# A nanobody against a Flavobacterium lipoprotein

The site on this probable lipoprotein from Flavobacterium poses a problem of mixed chemistry. Its loops and strands set tryptophan and aliphatic side chains among serines, acids and lysines, so a binder has to cover greasy surface without leaving polar groups stranded. The binder here is a nanobody of 122 residues. All structures and effects on binding described below are computed predictions, not laboratory measurements.

Target sequence: MKKISLFLVLFILVSCKSGQESKSNVELTSKKEVLFNDYAFEITKILSDSRCPEGTNCIWAGELVIEVSVWQEHKLIESSVLTFSQKTREENLAWFSKFLPKDKTLQSILISPNKTDKTLLLKDYKLKLVIIP

Starting nanobody: QVQLQESGGGSVQPGGSLTLSCAASGYTFSDYTMGWFRQAPGKENEGVAAILASTGRTTYADSVKGRFTISRDNAKDTVYLRMNSLKPEDTAIYYCASPKGDSYALSAFAYWGQGTQVTVSS

Folding the sequences together gives this model.
Amino acid sequence: MKKISLFLVLFILVSCKSGQESKSNVELTSKKEVLFNDYAFEITKILSDSRCPEGTNCIWAGELVIEVSVWQEHKLIESSVLTFSQKTREENLAWFSKFLPKDKTLQSILISPNKTDKTLLLKDYKLKLVIIP
Amino acid sequence: QVQLQESGGGSVQPGGSLTLSCAASGYTFSDYTMGWFRQAPGKENEGVAAILASTGRTTYADSVKGRFTISRDNAKDTVYLRMNSLKPEDTAIYYCASPKGDSYALSAFAYWGQGTQVTVSS
């Protein structure tokens, strides 16, 4: 029967091509680059970096405070001051999620490099956005 | 020569208030984070409050949030700790201390005052 053969072929094709995408990483830096859809992002200023330097003991974990600009079709859409600390995790996830495609979820934001005893320059900072399809 | 000098300590009843001051000299005050520490009898030194150099953001120990307020006056090279609703547990020697820039690393706190006693007696 011709209908049974078509059903088997469709089932096989769906099974062979079906796969769950792994996590993906998108990096935000001081260079203006398109990251999602038509949105481009740029770290414009490091306002404060009080994070605990690697290999030291600190009274508090501290925080990173930066200015980020968002562009769409060469137009500035938003410029925001973001604070990265343990207390601001959910706020930062929500802010970046405004710009994500609807079928994707932002899992975490990772800051690099770790702070050391050396002065970091604007160009050294990266935010890694960990996205789950 | 950098010097930090605390003042304003004393004895108060529970529920009372005190304001500590720390006068700084010998450096460009606005470049430095200012912190308050305390050491109670038989206990280790603990961070109480800090105010960052660059942004003026403040941080507090959980035990003092809502009761203590740190502030700074860069025109007078002075940091303050206003302490309200004082408890016997707040009895300690209070120190001001200062790292350059925005840092909470203990090793960065290079300059320390001599301390001022706060006693809250029941």

Residues are numbered sequentially along each chain, not by an antibody scheme. Every swap is in the nanobody, and each variant is built on and compared with the best design so far.

## CDR3 at the target's Asn57 to Ile59

The first variant changes Pro99 to Ala and Leu106 to Tyr, and is predicted to bind far better. Tyr106 keeps leucine's backbone hydrogen bond to the target's Asn57 and its contacts with Asn57 and Ile59, and adds contact with Cys58. Position 99 makes no lasting contact before or after. The broad ring plausibly covers this loop more fully, though losing proline could also relax CDR3, so neither swap gets sole credit. Both are carried forward.

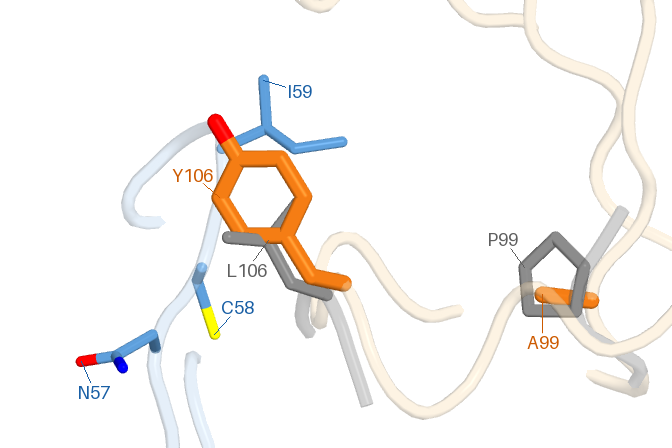
Leu106 to Tyr and Pro99 to Ala near the target's Asn57, Cys58 and Ile59, with old side chains gray, new ones orange and target residues blue. Dashes in these pictures mark polar contacts in a single prediction; a bond that most other predictions lack is treated as absent in the text.

## CDR2 and its CDR3 neighbors

With Leu52 to Lys, Arg57 to Tyr and Asp102 to Pro, the predicted hold on the target loosens sharply. The variant cannot be placed with confidence. Previously Leu52 lay against the target's Ser50, Arg57 formed a salt bridge with Glu63, and Asp102 hydrogen-bonded to Ser48 and, through its backbone, to Lys115. Proline lacks a polar side chain and restricts the backbone, but any of the swaps could be responsible.

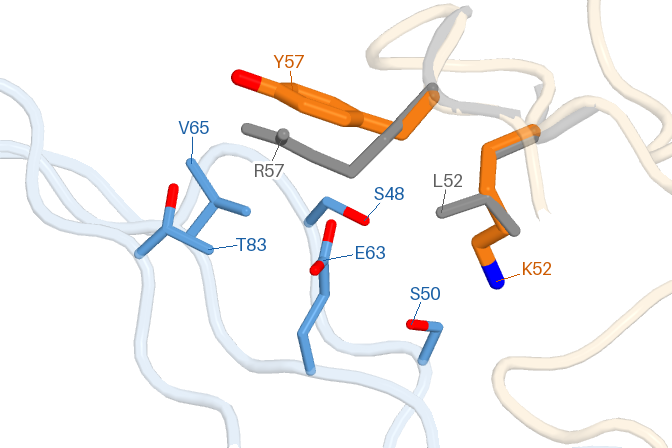
Arg57 to Tyr and Leu52 to Lys, laid onto the earlier design's pose, with the target's Ser48, Ser50, Glu63 and Val65.

Predicted binding after Ser54 to Leu and Phe109 to Trp is worse than that of the best design so far. Ser54 grazed the target's Leu47 and Ser48, whereas leucine finds no lasting partner. Trp109 meets the target's Ile59 just as phenylalanine did. The nanobody's Thr55 gains contact with the target's Ser48, but the larger side chains themselves reach nothing new.

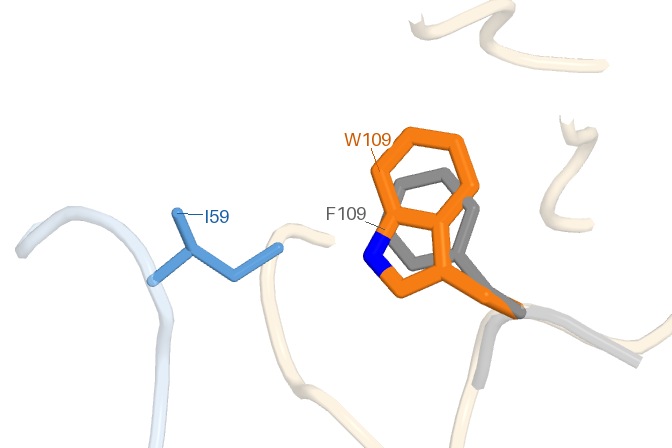
Phe109 to Trp beside the target's Ile59.

Thr55 to Gln improves predicted binding. Threonine only brushed the target's Leu47 and Ser48, while glutamine rests against Leu47. The nanobody's Ser54 also settles against the target's Ser48, and Arg57 against Val65. The longer side chain probably bridges a gap and helps seat CDR2 along this strand. Gln55 is kept.

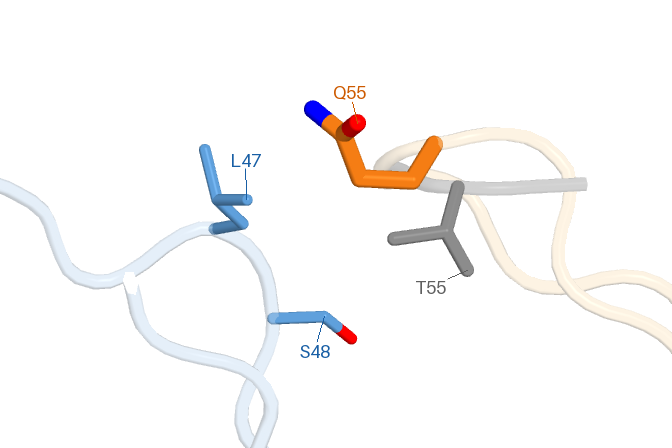
Thr55 to Gln beside the target's Leu47 and Ser48.

## CDR3 along the target's Ser48 and Ser50

Next come Asp102 to Tyr and Tyr106 to Ser, which together are predicted to hurt binding badly. Tyr102 trades the hydrogen bond to the target's Ser48 for one to the backbone of Leu47. Ser106 keeps the backbone bond to the target's Asn57 but no longer covers Asn57, Cys58 or Ile59. The CDR2 contacts of Ser54 and Gln55 also disappear. A ring added at one place apparently fails to repay a ring removed at another.

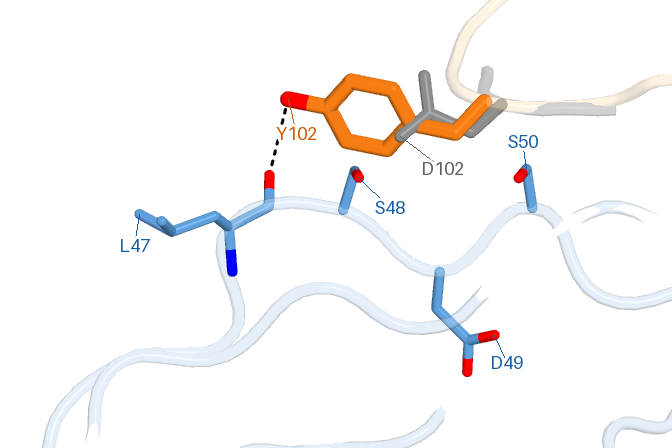
Asp102 to Tyr with the target's Leu47, Ser48, Asp49 and Ser50.

With Asp102 to Ser and Tyr104 to Phe, the modelled grip becomes much weaker. The contacts do not explain this. Ser102 retains aspartate's partners, and Phe104, like tyrosine, lies against the target's Ser50, Trp60 and Gly62 with a backbone hydrogen bond to Ile59. The missing charge or the missing tyrosine hydroxyl may matter, and this variant cannot separate them.

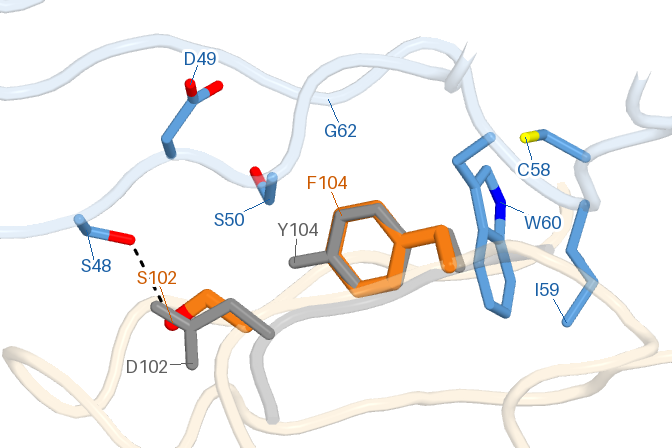
Tyr104 to Phe and Asp102 to Ser with the target's Ser48, Ser50, Ile59, Trp60 and Gly62.

After Leu52 to Met and Asp102 to Ser, computed binding falls far below that of the best design so far. Methionine preserves leucine's contact with the target's Ser50. This time Ser102 loses the hydrogen bond to the target's Ser48, and the nanobody's Ser54 slips off that residue too. Both variants carrying Ser102 fare poorly, which suggests that aspartate is the better fit, although each includes another swap.

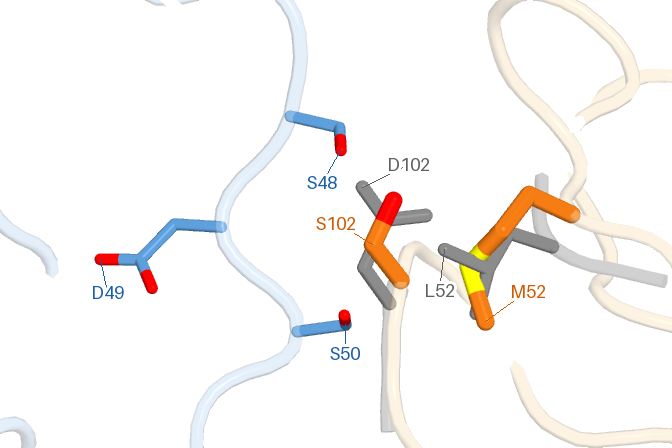
Asp102 to Ser and Leu52 to Met with the target's Ser48, Asp49 and Ser50.

Asp102 to Tyr together with Tyr104 to Ala greatly weakens predicted binding. No reliable bound arrangement emerges. Alanine cannot span the target's Ser50, Trp60 and Gly62 as the ring did, and the carboxylate facing Ser48 is gone as well. Tyr102 still allowed a docked model when Tyr104 was present, so suspicion leans toward the alanine.

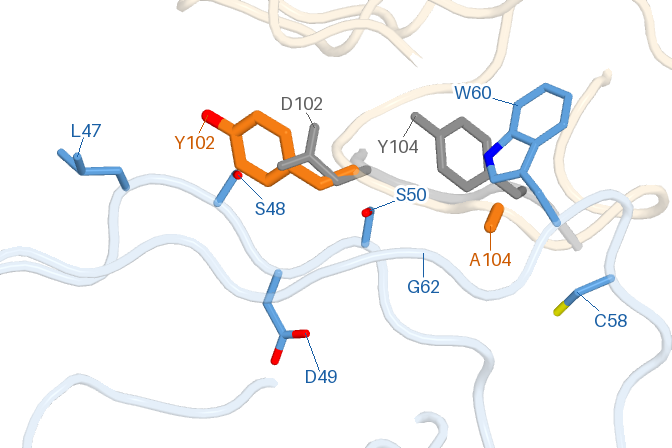
Tyr104 to Ala and Asp102 to Tyr with the target's Ser48, Ser50, Trp60 and Gly62.

## CDR1

Turning to Asp31 to Leu, predicted binding stays about the same. Neither side chain makes lasting contact with the target, so exchanging a charge for a hydrophobic group here probably has little to act on. Asp31 stays.

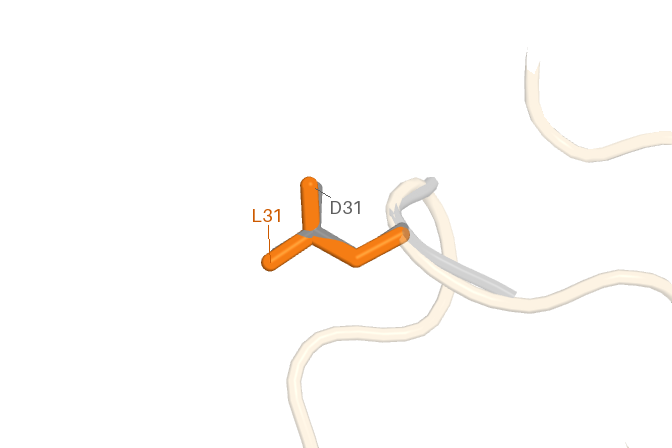
Asp31 to Leu, with no target residue close enough to be drawn.

## CDR2 and CDR3 across the site

With Gln55 to Thr, Tyr104 to Gly and Tyr106 to Leu, the predicted hold loosens greatly. The binder has no dependable placement. Two of these swaps restore starting residues, giving up side chains that reached the target's Leu47 and Cys58. The starting design docked with both of those residues, so stripping the ring from position 104 is the likelier cause of the lost placement.

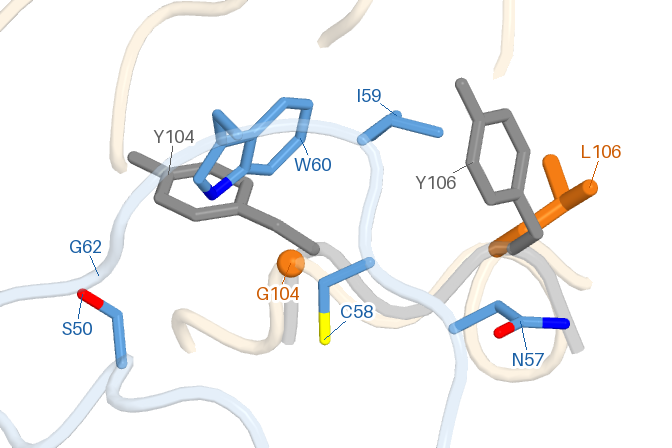
Tyr104 to Gly and Tyr106 to Leu with the target's Ser50, Asn57 to Trp60, and Gly62.

Predicted binding after Arg57 to Ile, Thr59 to Glu and Lys100 to Arg is better than that of the best design so far. The contacts offer little explanation. Ile57 gives up the salt bridge with the target's Glu63 and only skims Ser48, Glu63 and Val65. Glu59 lies against the target's Trp60 as threonine did, but brings a like charge near Glu63. Position 100 remains out of steady reach, and the nanobody's Phe109 leaves the target's Ile59. The salt bridge appears dispensable in this combination, and all three swaps are carried forward.

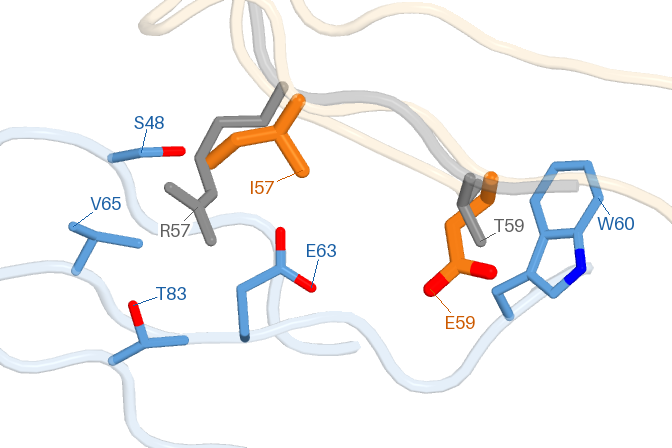
Arg57 to Ile and Thr59 to Glu with the target's Ser48, Trp60, Glu63 and Val65.

## CDR3 beside the target's Thr56

Ala105 to Asp with Ser107 to Asn strongly weakens predicted binding. Ala105 sat lightly against the target's Pro53, Thr56, Asn57 and Cys58. Aspartate presses on Thr56, while Asn107 loses serine's faint touch there. Between them, Tyr106 loses its side-chain contact with the target's Asn57 and Cys58. Larger polar neighbors may push the ring off its seat.

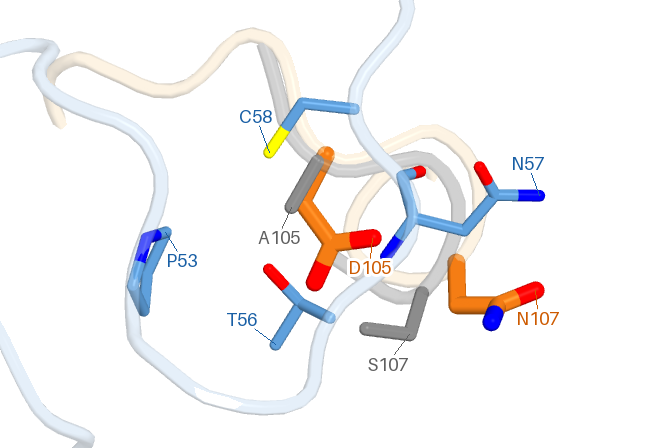
Ala105 to Asp and Ser107 to Asn with the target's Pro53, Thr56, Asn57 and Cys58.

## Around the target's Trp60

Consider Ala50 to His, which is predicted to hurt binding severely. The methyl group of the nanobody's Ala50 rested against the target's Trp60, and with histidine there the complex cannot be modelled confidently. Since this swap comes alone, the position itself is sensitive, most likely because there is little room beside the indole.

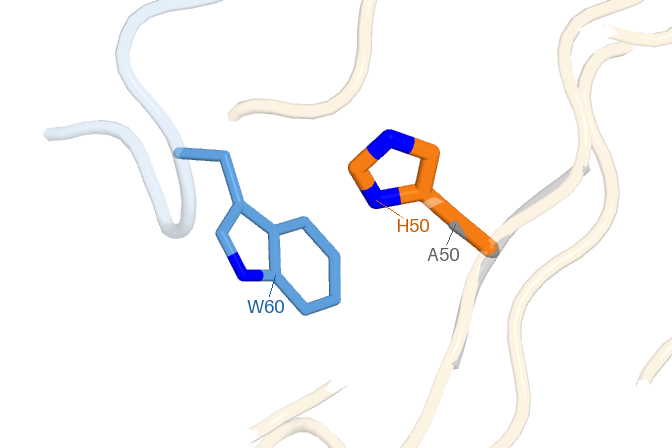
Ala50 to His, laid onto the earlier design's pose, beside the target's Trp60.

With Tyr104 to His, the computed hold slackens greatly. Histidine keeps the backbone hydrogen bond to the target's Ile59 and the contact with Trp60, but loses Ser50 and Gly62. The nanobody's Phe109 returns to the target's Ile59 without making up the difference. A smaller, more polar ring seems unable to fill the space that tyrosine occupies.

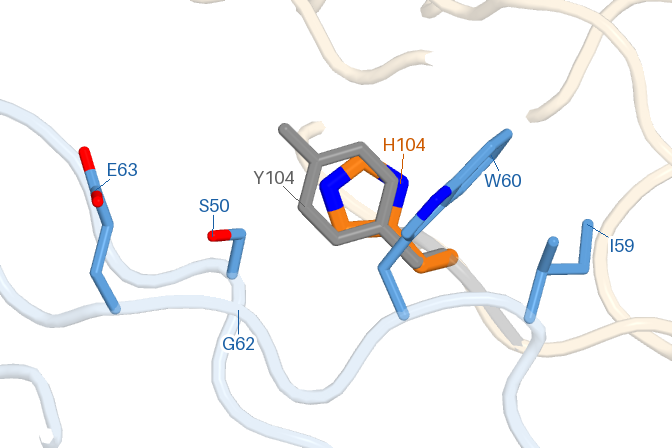
Tyr104 to His with the target's Ser50, Ile59, Trp60 and Gly62.

Following Ser103 to Leu and Tyr104 to Ala, expected binding is far poorer than that of the best design so far. The model finds no convincing way to dock it. Ser103 had only a glancing contact with the target's Ser50, and added bulk there does not appear to replace the neighboring ring. The leucine's own effect is unknown.

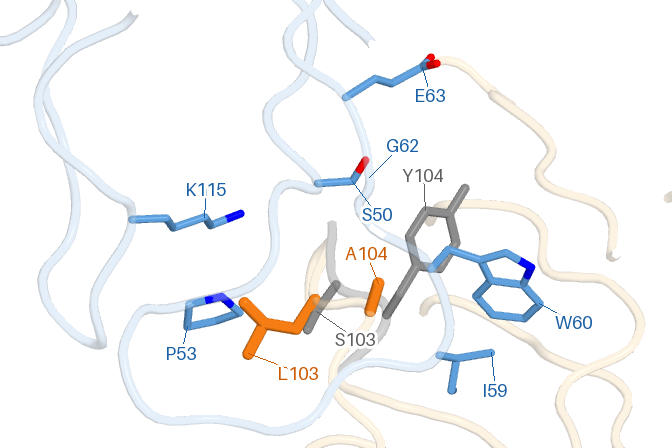
Tyr104 to Ala and Ser103 to Leu with the target's Ser50, Pro53, Trp60 and Gly62.

Glu59 to Met markedly weakens predicted binding. Methionine still meets the target's Trp60 and removes the like charge near Glu63, so the contacts do not account for the loss. Threonine and glutamate have both served at this position, which hints that a polar group suits it, but that remains a guess.

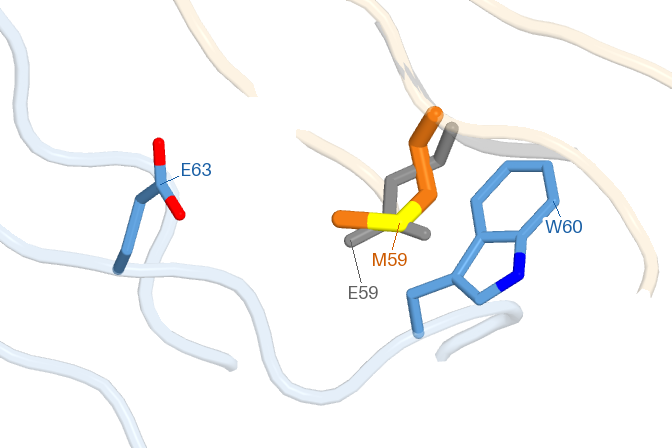
Glu59 to Met with the target's Trp60 and Glu63.

Now take Ala50 to Met, Tyr104 to Thr and Ser107 to Thr, which together are predicted to harm binding greatly. Met50 still touches the target's Trp60. Thr104 keeps contact with the target's Ser50, Ile59 and Trp60 and adds hydrogen bonds to the backbones of Ser50 and Trp60, but it no longer reaches Gly62. Thr107 has no lasting partner, and Phe109 regains the target's Ile59. The new hydrogen bonds apparently cannot offset lost ring surface, possible crowding at position 50, or both.

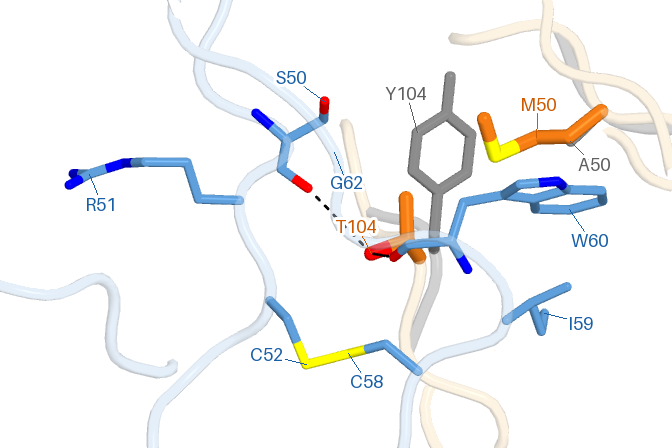
Tyr104 to Thr and Ala50 to Met with the target's Ser50, Ile59, Trp60 and Gly62.

With Tyr104 to Gly alone, the predicted hold becomes far looser. No trustworthy docking remains. Glycine could in principle still make the backbone bond to the target's Ile59, but it offers nothing to Ser50, Trp60 or Gly62 and makes the loop more flexible. Removing this side chain is enough to unsettle the modelled complex.

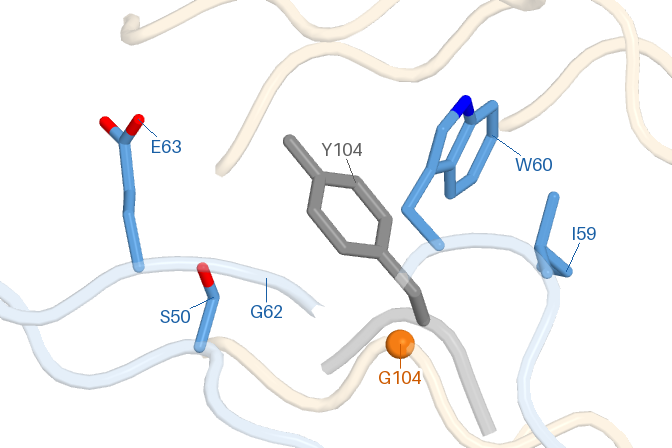
Tyr104 to Gly with the target's Ser50, Ile59, Trp60 and Gly62.

## What the target wants from a binder

The best design overall carries Gln55, Ile57, Glu59, Ala99, Arg100 and Tyr106. It is predicted to bind far better than the starting nanobody, and its interface is modelled with confidence.

Final nanobody: QVQLQESGGGSVQPGGSLTLSCAASGYTFSDYTMGWFRQAPGKENEGVAAILASQGITEYADSVKGRFTISRDNAKDTVYLRMNSLKPEDTAIYYCASARGDSYAYSAFAYWGQGTQVTVSS

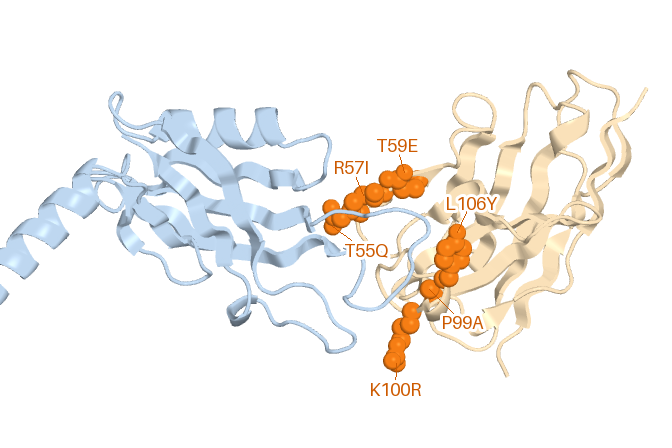
The whole final complex, with the target pale blue, the nanobody pale orange and the side chains that differ from the start as orange spheres.

The predictions favor two CDR3 tyrosines, each also tied to the target by a backbone hydrogen bond. Tyr104 spans the target's Ser50, Trp60 and Gly62, and Tyr106 covers Asn57, Cys58 and Ile59. Every variant replacing Tyr104 fares far worse, though only histidine and glycine are tested alone. Aspartate is favored at 102, hydrogen-bonding to the target's Ser48, but it is only ever replaced alongside other swaps.

In CDR2, the models favor a small Ala50 and a polar Glu59 against the target's Trp60, and the longer reach of Gln55 toward Leu47. Leu52 and Ser54 rest on the target's Ser50 and Ser48. From the framework, Phe37 meets the target's Ile59, and the backbone of Tyr60 hydrogen-bonds to Trp60.

The predictions argue against shrinking either CDR3 tyrosine, adding bulk at 50, placing methionine at 59, or enlarging both neighbors of Tyr106 together. They also caution against judging by charge pairs alone, since the favored design gives up a salt bridge and tolerates like charges near the target's Glu63 and Lys87.